# Designing a minibinder against a transposase

The target is a transposase, or possibly one domain of it; transposases are enzymes that move segments of DNA. The site is a mostly helical surface where basic side chains lie among small, polar and aromatic ones.

Target sequence: MKKRFSDEQIISILREAEDGVSARELCRKHAISDATFYSWRKKFGGMEVPEVKRLKSLEEENARLKKLLAEAMLDKEALQVALGRKY

The starting design, a 91-residue minibinder: SMLKYILEIVKKVDKNNLKELADVTEFYLDVVDIDDEDEYDALEELLENAPGYIYVLEKEIDDEDAIEFMKRADKRFKEIAKELEKIIARQ

Computed backbone of the complex, before any changes:
Amino acid sequence: MKKRFSDEQIISILREAEDGVSARELCRKHAISDATFYSWRKKFGGMEVPEVKRLKSLEEENARLKKLLAEAMLDKEALQVALGRKY
Amino acid sequence: SMLKYILEIVKKVDKNNLKELADVTEFYLDVVDIDDEDEYDALEELLENAPGYIYVLEKEIDDEDAIEFMKRADKRFKEIAKELEKIIARQ
Repeated sequence: MKKRFSDEQIISILREAEDGVSARELCRKHAISDATFYSWRKKFGGMEVPEVKRLKSLEEENARLKKLLAEAMLDKEALQVALGRKY
Repeated sequence: SMLKYILEIVKKVDKNNLKELADVTEFYLDVVDIDDEDEYDALEELLENAPGYIYVLEKEIDDEDAIEFMKRADKRFKEIAKELEKIIARQ
């Protein structure tokens, strides 16, 4: 089972890294992979908790919009077939 | 197929194609209902490693911990490519 981390915990870990604690020590201390640690630094580096929450909200909205777009394209294709047209 | 496209990118992992690899893999996982557990696990591992790999390259991090991560991730990308080849062949 993968351990879950709150936004606050993630930011705290990244601040320790900024303070000079090694990636190896942080990964061991918090039981995370180095891949996860570096991924967090890319995605959240330099952010505060409110910024992280905003980013996650935007990502969720983006995923929702992608799904709705795909559905709309399928609906458009179905209507075009019914009208005897292709675009 | 999109899975074949992902395979071709992962076979030639470099600085220029890693962002595309991550973006396409994330889209595929978001949109496609994947029933094959091996396929899902392989793609999820790509997304686990690619962003951090890009970060280390972009920031030119060269300490021992970053080098170890990059070597391990390189090995996993090669292994994942082989896994994806097997998965595609059986579909």

All structures here are predicted, and each verdict on binding is computed from them rather than measured.

At the start, binder helix 3 lies against target Tyr38, Ser39, Arg41 and Lys42, and reaches target Ser33. Binder helix 4 meets target Ala23, Arg24, Asp34, Ala35 and Tyr38. Every mutation is in the binder, and each trial is made from and compared with the best design so far, called the incumbent.

## Helix 3 and the start of helix 4

Q: Trial 1 combines Asn49Val, Tyr55Phe, Glu58Gln and Asp63Leu. How does the design fare?

A: It is far less likely to bind, by the model, which finds no reliable placement for it. In the incumbent, Tyr55 hydrogen-bonds to target Arg41 and Glu58 forms a salt bridge with target Lys42. Phenylalanine lacks the hydroxyl and glutamine the charge, so both polar links are plausibly at stake. Binder positions 49 and 63 only grazed the target.

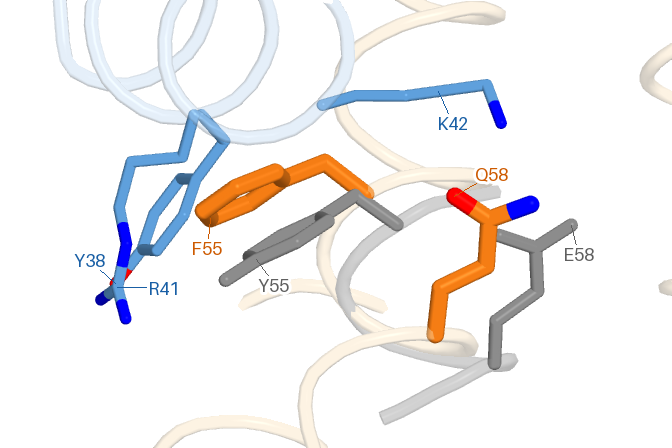
Tyr55Phe and Glu58Gln overlaid on the earlier pose near target Tyr38, Arg41 and Lys42, with old side chains gray, new ones orange and target residues blue. Only one of the repeated predictions is pictured each time, with dashes for its possible hydrogen bonds; a bond that most other predictions lack is treated as absent in the text.

Q: What follows from Gly52Arg, Tyr55Gln, Glu58Gln and Asp65Tyr in trial 2?

A: The set is predicted to diminish binding greatly, and no trustworthy complex emerges. It removes the ring resting against target Arg41 and Lys42, the acid paired with that lysine, and the aspartate bonded to the backbone of target Arg24. It also puts a long cation where glycine skimmed target Tyr38 and Ser39. Any of these could be responsible.

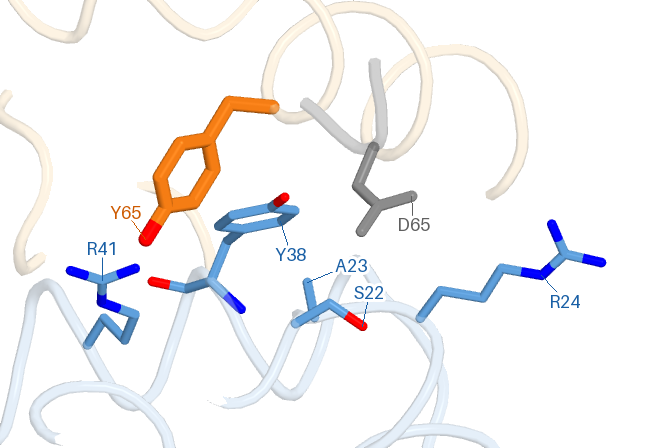
Asp65Tyr overlaid on the earlier pose, with target Ala23, Arg24 and Tyr38.

Q: Trial 3 makes a single mutation, Ala66Ile. What is its effect?

A: By the model, the design becomes far less likely to bind, with no dependable pose. Binder Ala66, in helix 4, hydrogen-bonds through its backbone to target Tyr38. Isoleucine has the same backbone atoms, so the likely problem is its branched bulk, which may prevent the close approach that bond needs.

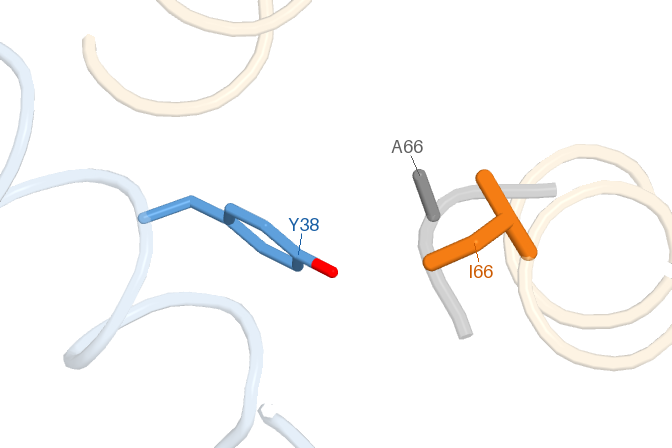
Ala66Ile overlaid on the earlier pose beside target Tyr38.

Q: How does helix 3 take Glu48Thr, Asn49Phe, Pro51Tyr and Gly52Phe in trial 4?

A: These mutations are predicted to diminish binding sharply, leaving the binder's position uncertain. Glu48 had hydrogen-bonded to target Ser33, which the shorter threonine may not reach. The other positions lay near target Ala35, Tyr38 and Ser39, where several new aromatic rings could crowd the two proteins apart.

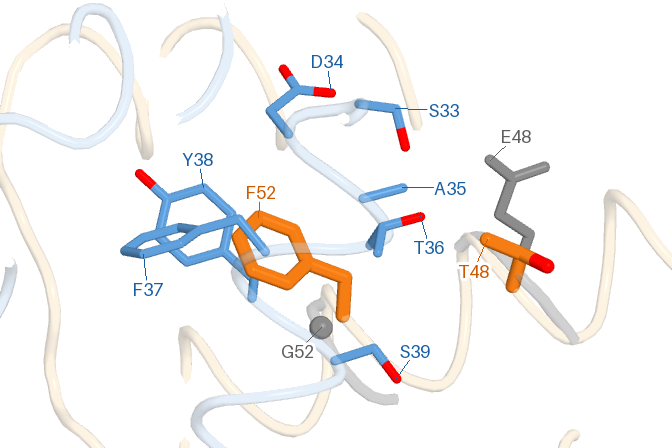
Gly52Phe and Glu48Thr overlaid on the earlier pose, along target Ser33 to Ser39.

## Helix 2 and its neighbours

Q: Trial 5 introduces Val24Ala in helix 2. What happens?

A: The design is more likely to bind, by the model, and becomes the incumbent. Neither valine nor alanine here makes lasting contact with the target. The gains come further along the binder: Asp30 forms a salt bridge with target Lys66, Val31 rests against that lysine, and Asp33 pairs with target Lys67. A smaller, helix-friendly residue may let helix 2 settle differently, though that is an inference.

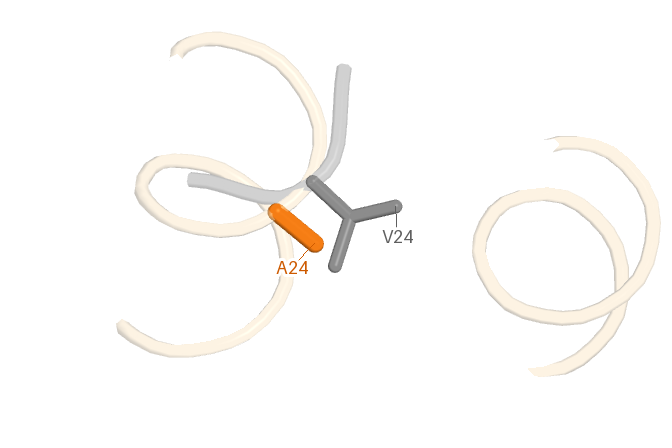
Val24Ala, with no target residue close enough to be drawn.

Q: With Ala24 in place, what do Phe27Lys, Asp33Phe, Ala66Asp and Arg72Gln do in trial 6?

A: They are predicted to diminish binding severely, and the model cannot settle on a complex. Phe27 lay against target Lys66, where a lysine would bring like charges together. Asp33 and Arg72 give up the charges that paired with target Lys67 and Asp34, respectively. The alanine beside target Tyr38 also becomes larger and charged. No single cause can be separated out.

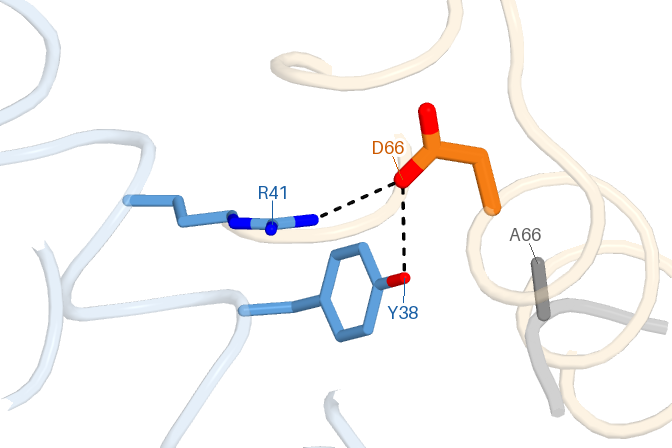
Ala66Asp with target Tyr38 and Arg41.

Q: Trial 7 brings together Tyr40Glu, Pro51Ile, Ile54Glu and Arg72Lys. What is the result?

A: This set is predicted to boost binding greatly, and the variant takes over as incumbent. Proline at binder position 51 touched target Ser39, while isoleucine covers Lys42 as well and should suit the middle of a helix better. Glu54 only brushes target Lys42, where Ile54 had nestled, but its charge complements the basic surroundings.

Binder Lys72 preserves the salt bridge to target Asp34, and position 40 still has no steady contact. Binder Glu48 trades its hydrogen bond with target Ser33 for contact with Thr36. The credit belongs to the set as a whole.

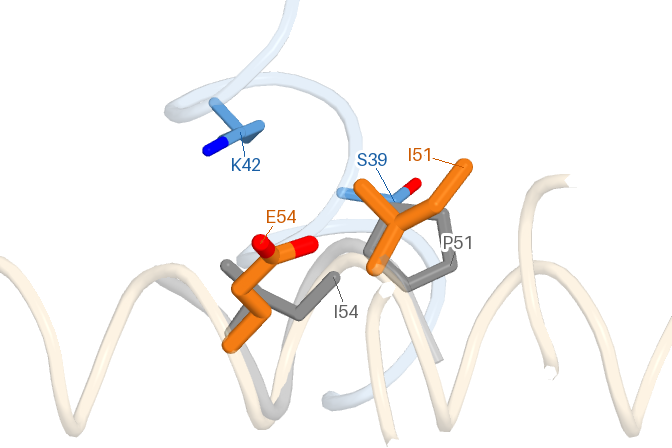
Pro51Ile and Ile54Glu with target Ser39 and Lys42.

## Helix 4 and the binder's periphery

Q: What does Asp65Trp do on its own in trial 8?

A: It leaves the design less likely to bind, by the model. Asp65 hydrogen-bonded to the backbone of target Ala23 and Arg24 and formed a salt bridge with that arginine. Tryptophan touches more surface, adding target Cys27, Asp34 and Tyr38, and helix 3 gains some packing too. However, the aspartate's polar links disappear, as does the bond from binder Ala66 to target Tyr38. The extra contact apparently cannot repay those losses.

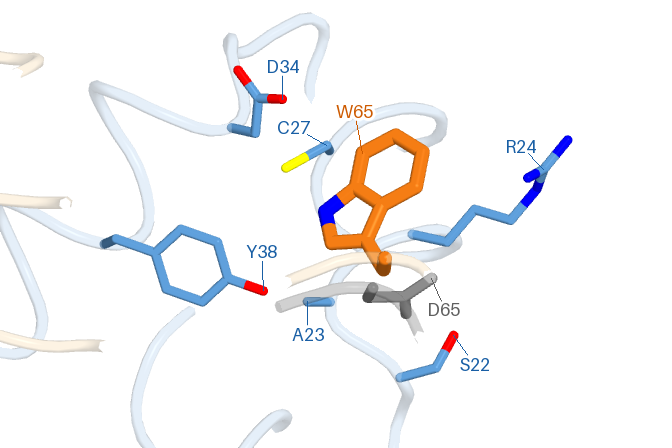
Asp65Trp with target Ala23, Arg24, Cys27, Asp34 and Tyr38.

Q: Trial 9 tests Val10Leu, Glu54Ile, Asp62Asn and Lys78Pro. How does it compare?

A: The variant is far less likely to bind, by the model, and has no credible pose. The old contacts explain little, since only Glu54 reached the target, and only lightly at Lys42. Proline at binder position 78 could disrupt helix 4, and the mutations at 54 and 62 remove negative charge from a binder facing a basic site.

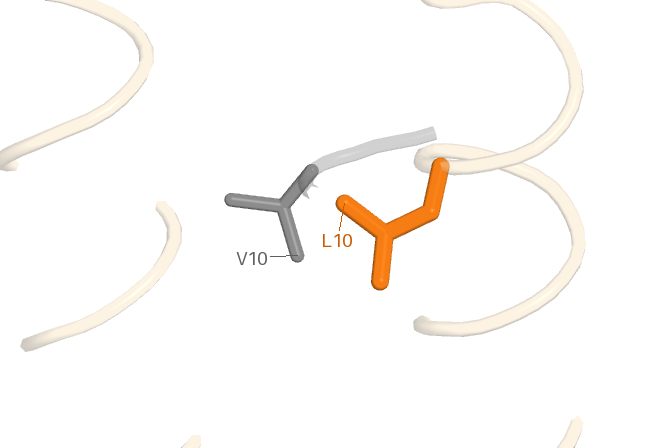
Val10Leu overlaid on the earlier pose, with no target residue near enough to be drawn.

Q: In trial 10, what comes of Tyr55Glu, Val56Phe, Asp63Tyr and Ala66Tyr?

A: Together they are predicted to diminish binding steeply, with no convincing arrangement of the two chains. Val56, Asp63 and Ala66 all bordered target Tyr38, so replacing each with a ring probably overfills that space. Glu55 could in principle pair with target Arg41, but it lacks tyrosine's broad packing surface.

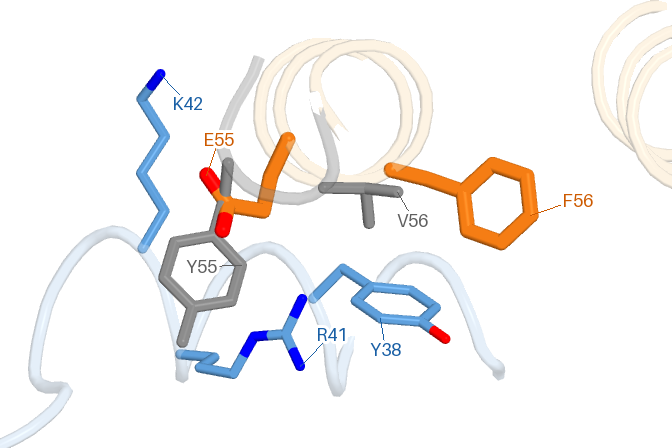
Tyr55Glu and Val56Phe with target Tyr38, Arg41 and Lys42.

Q: Trial 11 reverses one charge with Glu40Lys. What does the model make of it?

A: The design is about as likely to bind as before, by the model, and the incumbent stays. Neither side chain at this helix 3 position keeps a steady hold on the target. That suggests the negative charge acquired here in trial 7 was not itself the source of that gain.

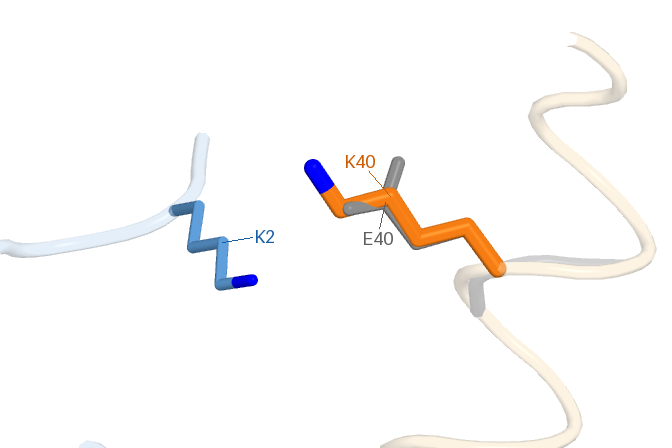
Glu40Lys with target Lys2.

## Helices 2 and 3 against the target's lysines and arginines

Q: Trial 12 carries Val31Ala, Tyr55Lys, Glu58Ile and Ile61Val. What is predicted?

A: The combination is predicted to diminish binding heavily, and the binder cannot be placed with confidence. Alanine offers less surface than Val31 did to target Lys66 and Lys67. Lys55 would put a positive charge beside target Arg41 and Lys42, just as Ile58 removes the acid paired with that lysine. Binder Ile61 had only a glancing contact with target Arg41.

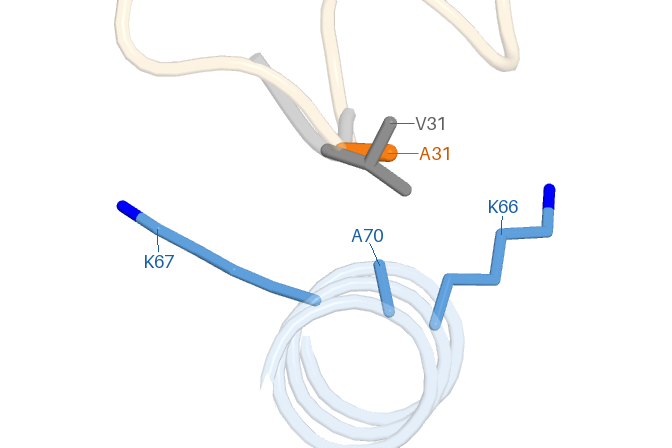
Val31Ala overlaid on the earlier pose near target Lys66, Lys67 and Ala70.

Q: How do Val31Phe, Glu48Lys, Glu54Lys and Glu64Tyr fare in trial 13?

A: By the model, they make the design much less likely to bind. Phe31 only grazes target Lys66, where valine fitted against both Lys66 and Lys67. Lys48 keeps a hydrogen bond to target Thr36 but loses Ser39, Lys54 sits close to the like-charged target Lys42, and Tyr64 loses a faint contact with target Arg24.

The salt bridges from binder Asp30 to target Lys66 and from binder Asp65 to target Arg24 also vanish. Making the binder more positive plausibly works against this basic surface.

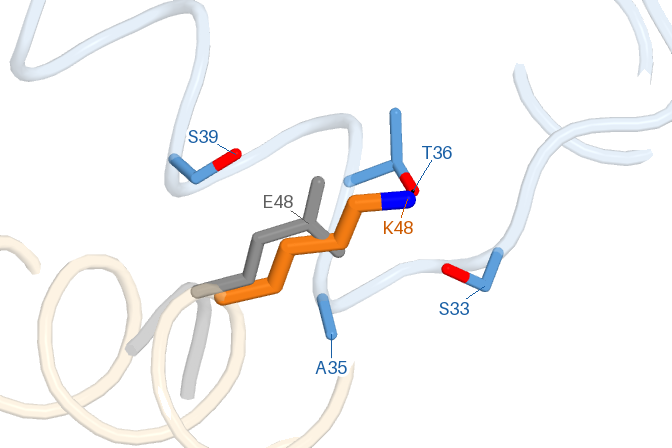
Glu48Lys with target Ser33, Ala35, Thr36 and Ser39.

Q: Trial 14 applies Ile51Asn, Tyr55Phe, Val56Pro and Glu64Gln. Where does that leave the design?

A: It is far less likely to bind, by the model. Asn51 just skims target Ser39 and Lys42, while binder positions 55, 56 and 64 have no lasting target contact. Binder Glu48 also slips off target Ala35. Proline may distort helix 3, so the lost contacts cannot be blamed on the missing tyrosine hydroxyl alone.

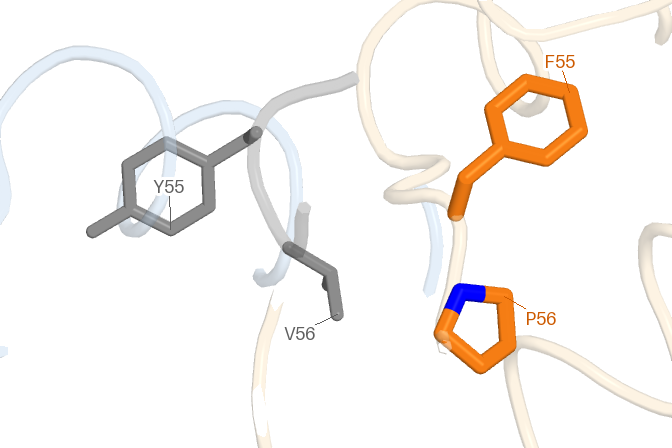
Tyr55Phe and Val56Pro, with the old binder overlaid on the new pose and no target residue close enough to be drawn.

Q: What is the effect of Asp33Pro, Asp41Ser, Glu48Arg and Glu58Arg in trial 15?

A: A large change results: they are predicted to diminish binding, and no reliable pose remains. Asp33 and Glu58 had paired with target Lys67 and Lys42, and Glu48 had hydrogen-bonded to target Thr36; binder Asp41 had no steady partner. Every mutation removes an acid, and the new arginines probably add repulsion.

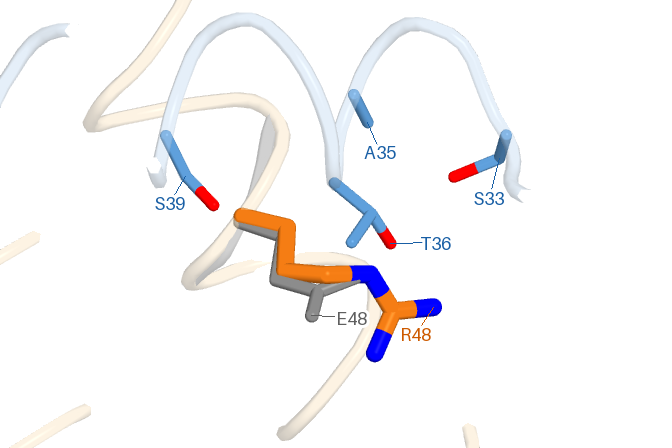
Glu48Arg overlaid on the earlier pose near target Ser33, Ala35, Thr36 and Ser39.

Q: Trial 16 combines Asp33Asn, Ile51Pro, Tyr55Leu and Phe69Tyr. How does it turn out?

A: The model rates it far less likely to bind, although many contacts survive. Asn33 turns the salt bridge with target Lys67 into a hydrogen bond, and Pro51 keeps target Lys42 but loses Ser39. Leu55 still lies against target Arg41 and Lys42 but cannot hydrogen-bond through its side chain. Tyr69 touches target Asp34, Ala35 and Tyr38 as phenylalanine did.

Elsewhere, binder Val31 loses its packing with target Lys67, and binder Glu48 its packing with target Thr36. Several modest losses may be adding up.

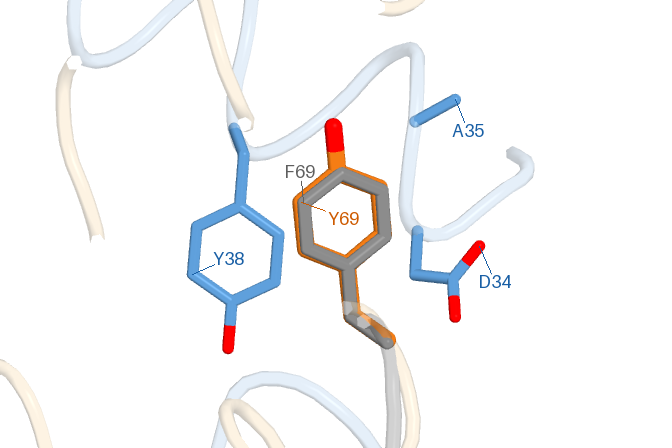
Phe69Tyr with target Asp34, Ala35 and Tyr38.

Q: What do Asp30Asn, Val31Phe, Ile51Gly and Tyr55Leu produce in trial 17?

A: They are predicted to diminish binding substantially. Asn30 and Phe31 no longer hold the target, giving up the packing against its Ala63, Lys66 and Lys67 and the salt bridge to Lys66. Gly51 retains only a trace of contact with target Lys42, and Leu55 again lacks the hydrogen bond to target Arg41. The interface seems to thin at both helices.

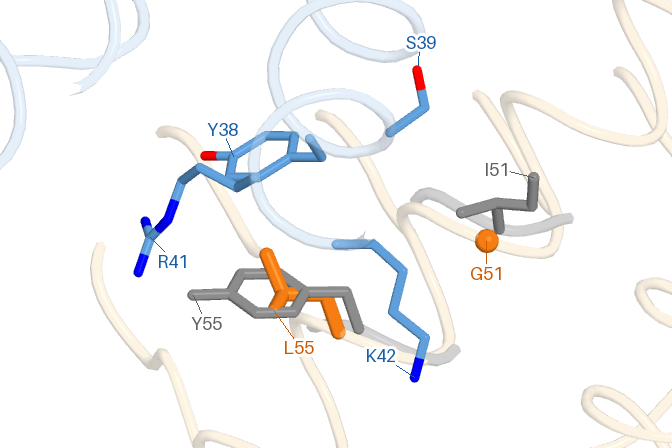
Tyr55Leu and Ile51Gly with target Tyr38, Ser39, Arg41 and Lys42.

## The whole interface

The best design overall comes from trial 7 and carries Val24Ala, Tyr40Glu, Pro51Ile, Ile54Glu and Arg72Lys. It is far more likely to bind than the starting design, by the model, and its interface is predicted with confidence.

Final sequence: SMLKYILEIVKKVDKNNLKELADATEFYLDVVDIDDEDEEDALEELLENAIGYEYVLEKEIDDEDAIEFMKKADKRFKEIAKELEKIIARQ

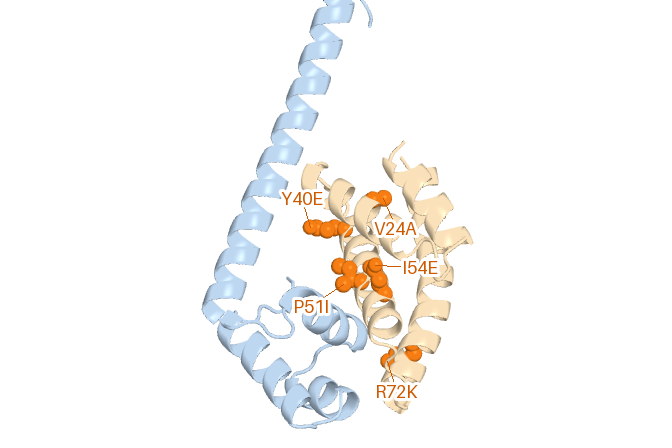
The final complex, with the target pale blue, the binder pale orange and side chains that differ from the start shown as orange spheres.

The predictions favor a binder that meets this target's basic residues with acids. Binder Asp30, Asp33, Glu44, Glu58 and Asp65 pair with target Lys66, Lys67, Lys2, Lys42 and Arg24, respectively, and Glu48 hydrogen-bonds to target Thr36. The acidic target Asp34 takes a positive partner at binder position 72. Binder Glu26 remains near the like-charged target Glu59, a mismatch that was never tested.

Among these charges, the predictions favor fitted packing: binder Phe27 and Val31 against target Lys66, Ile51 across target Ser39 and Lys42, and Val56 and Phe69 around target Tyr38. Binder Tyr55 supplies both a ring and a hydrogen bond at target Arg41. Every variant replacing it fared far worse, though always alongside other mutations.

Single mutations give the clearest guidance: alanine is favored over valine at binder position 24, aspartate over tryptophan at 65, and alanine over isoleucine at 66, while 40 tolerates either charge. The combined trials suggest avoiding extra bulk around target Tyr38, positive charges near the target's lysines and arginines, and prolines within the binder's helices.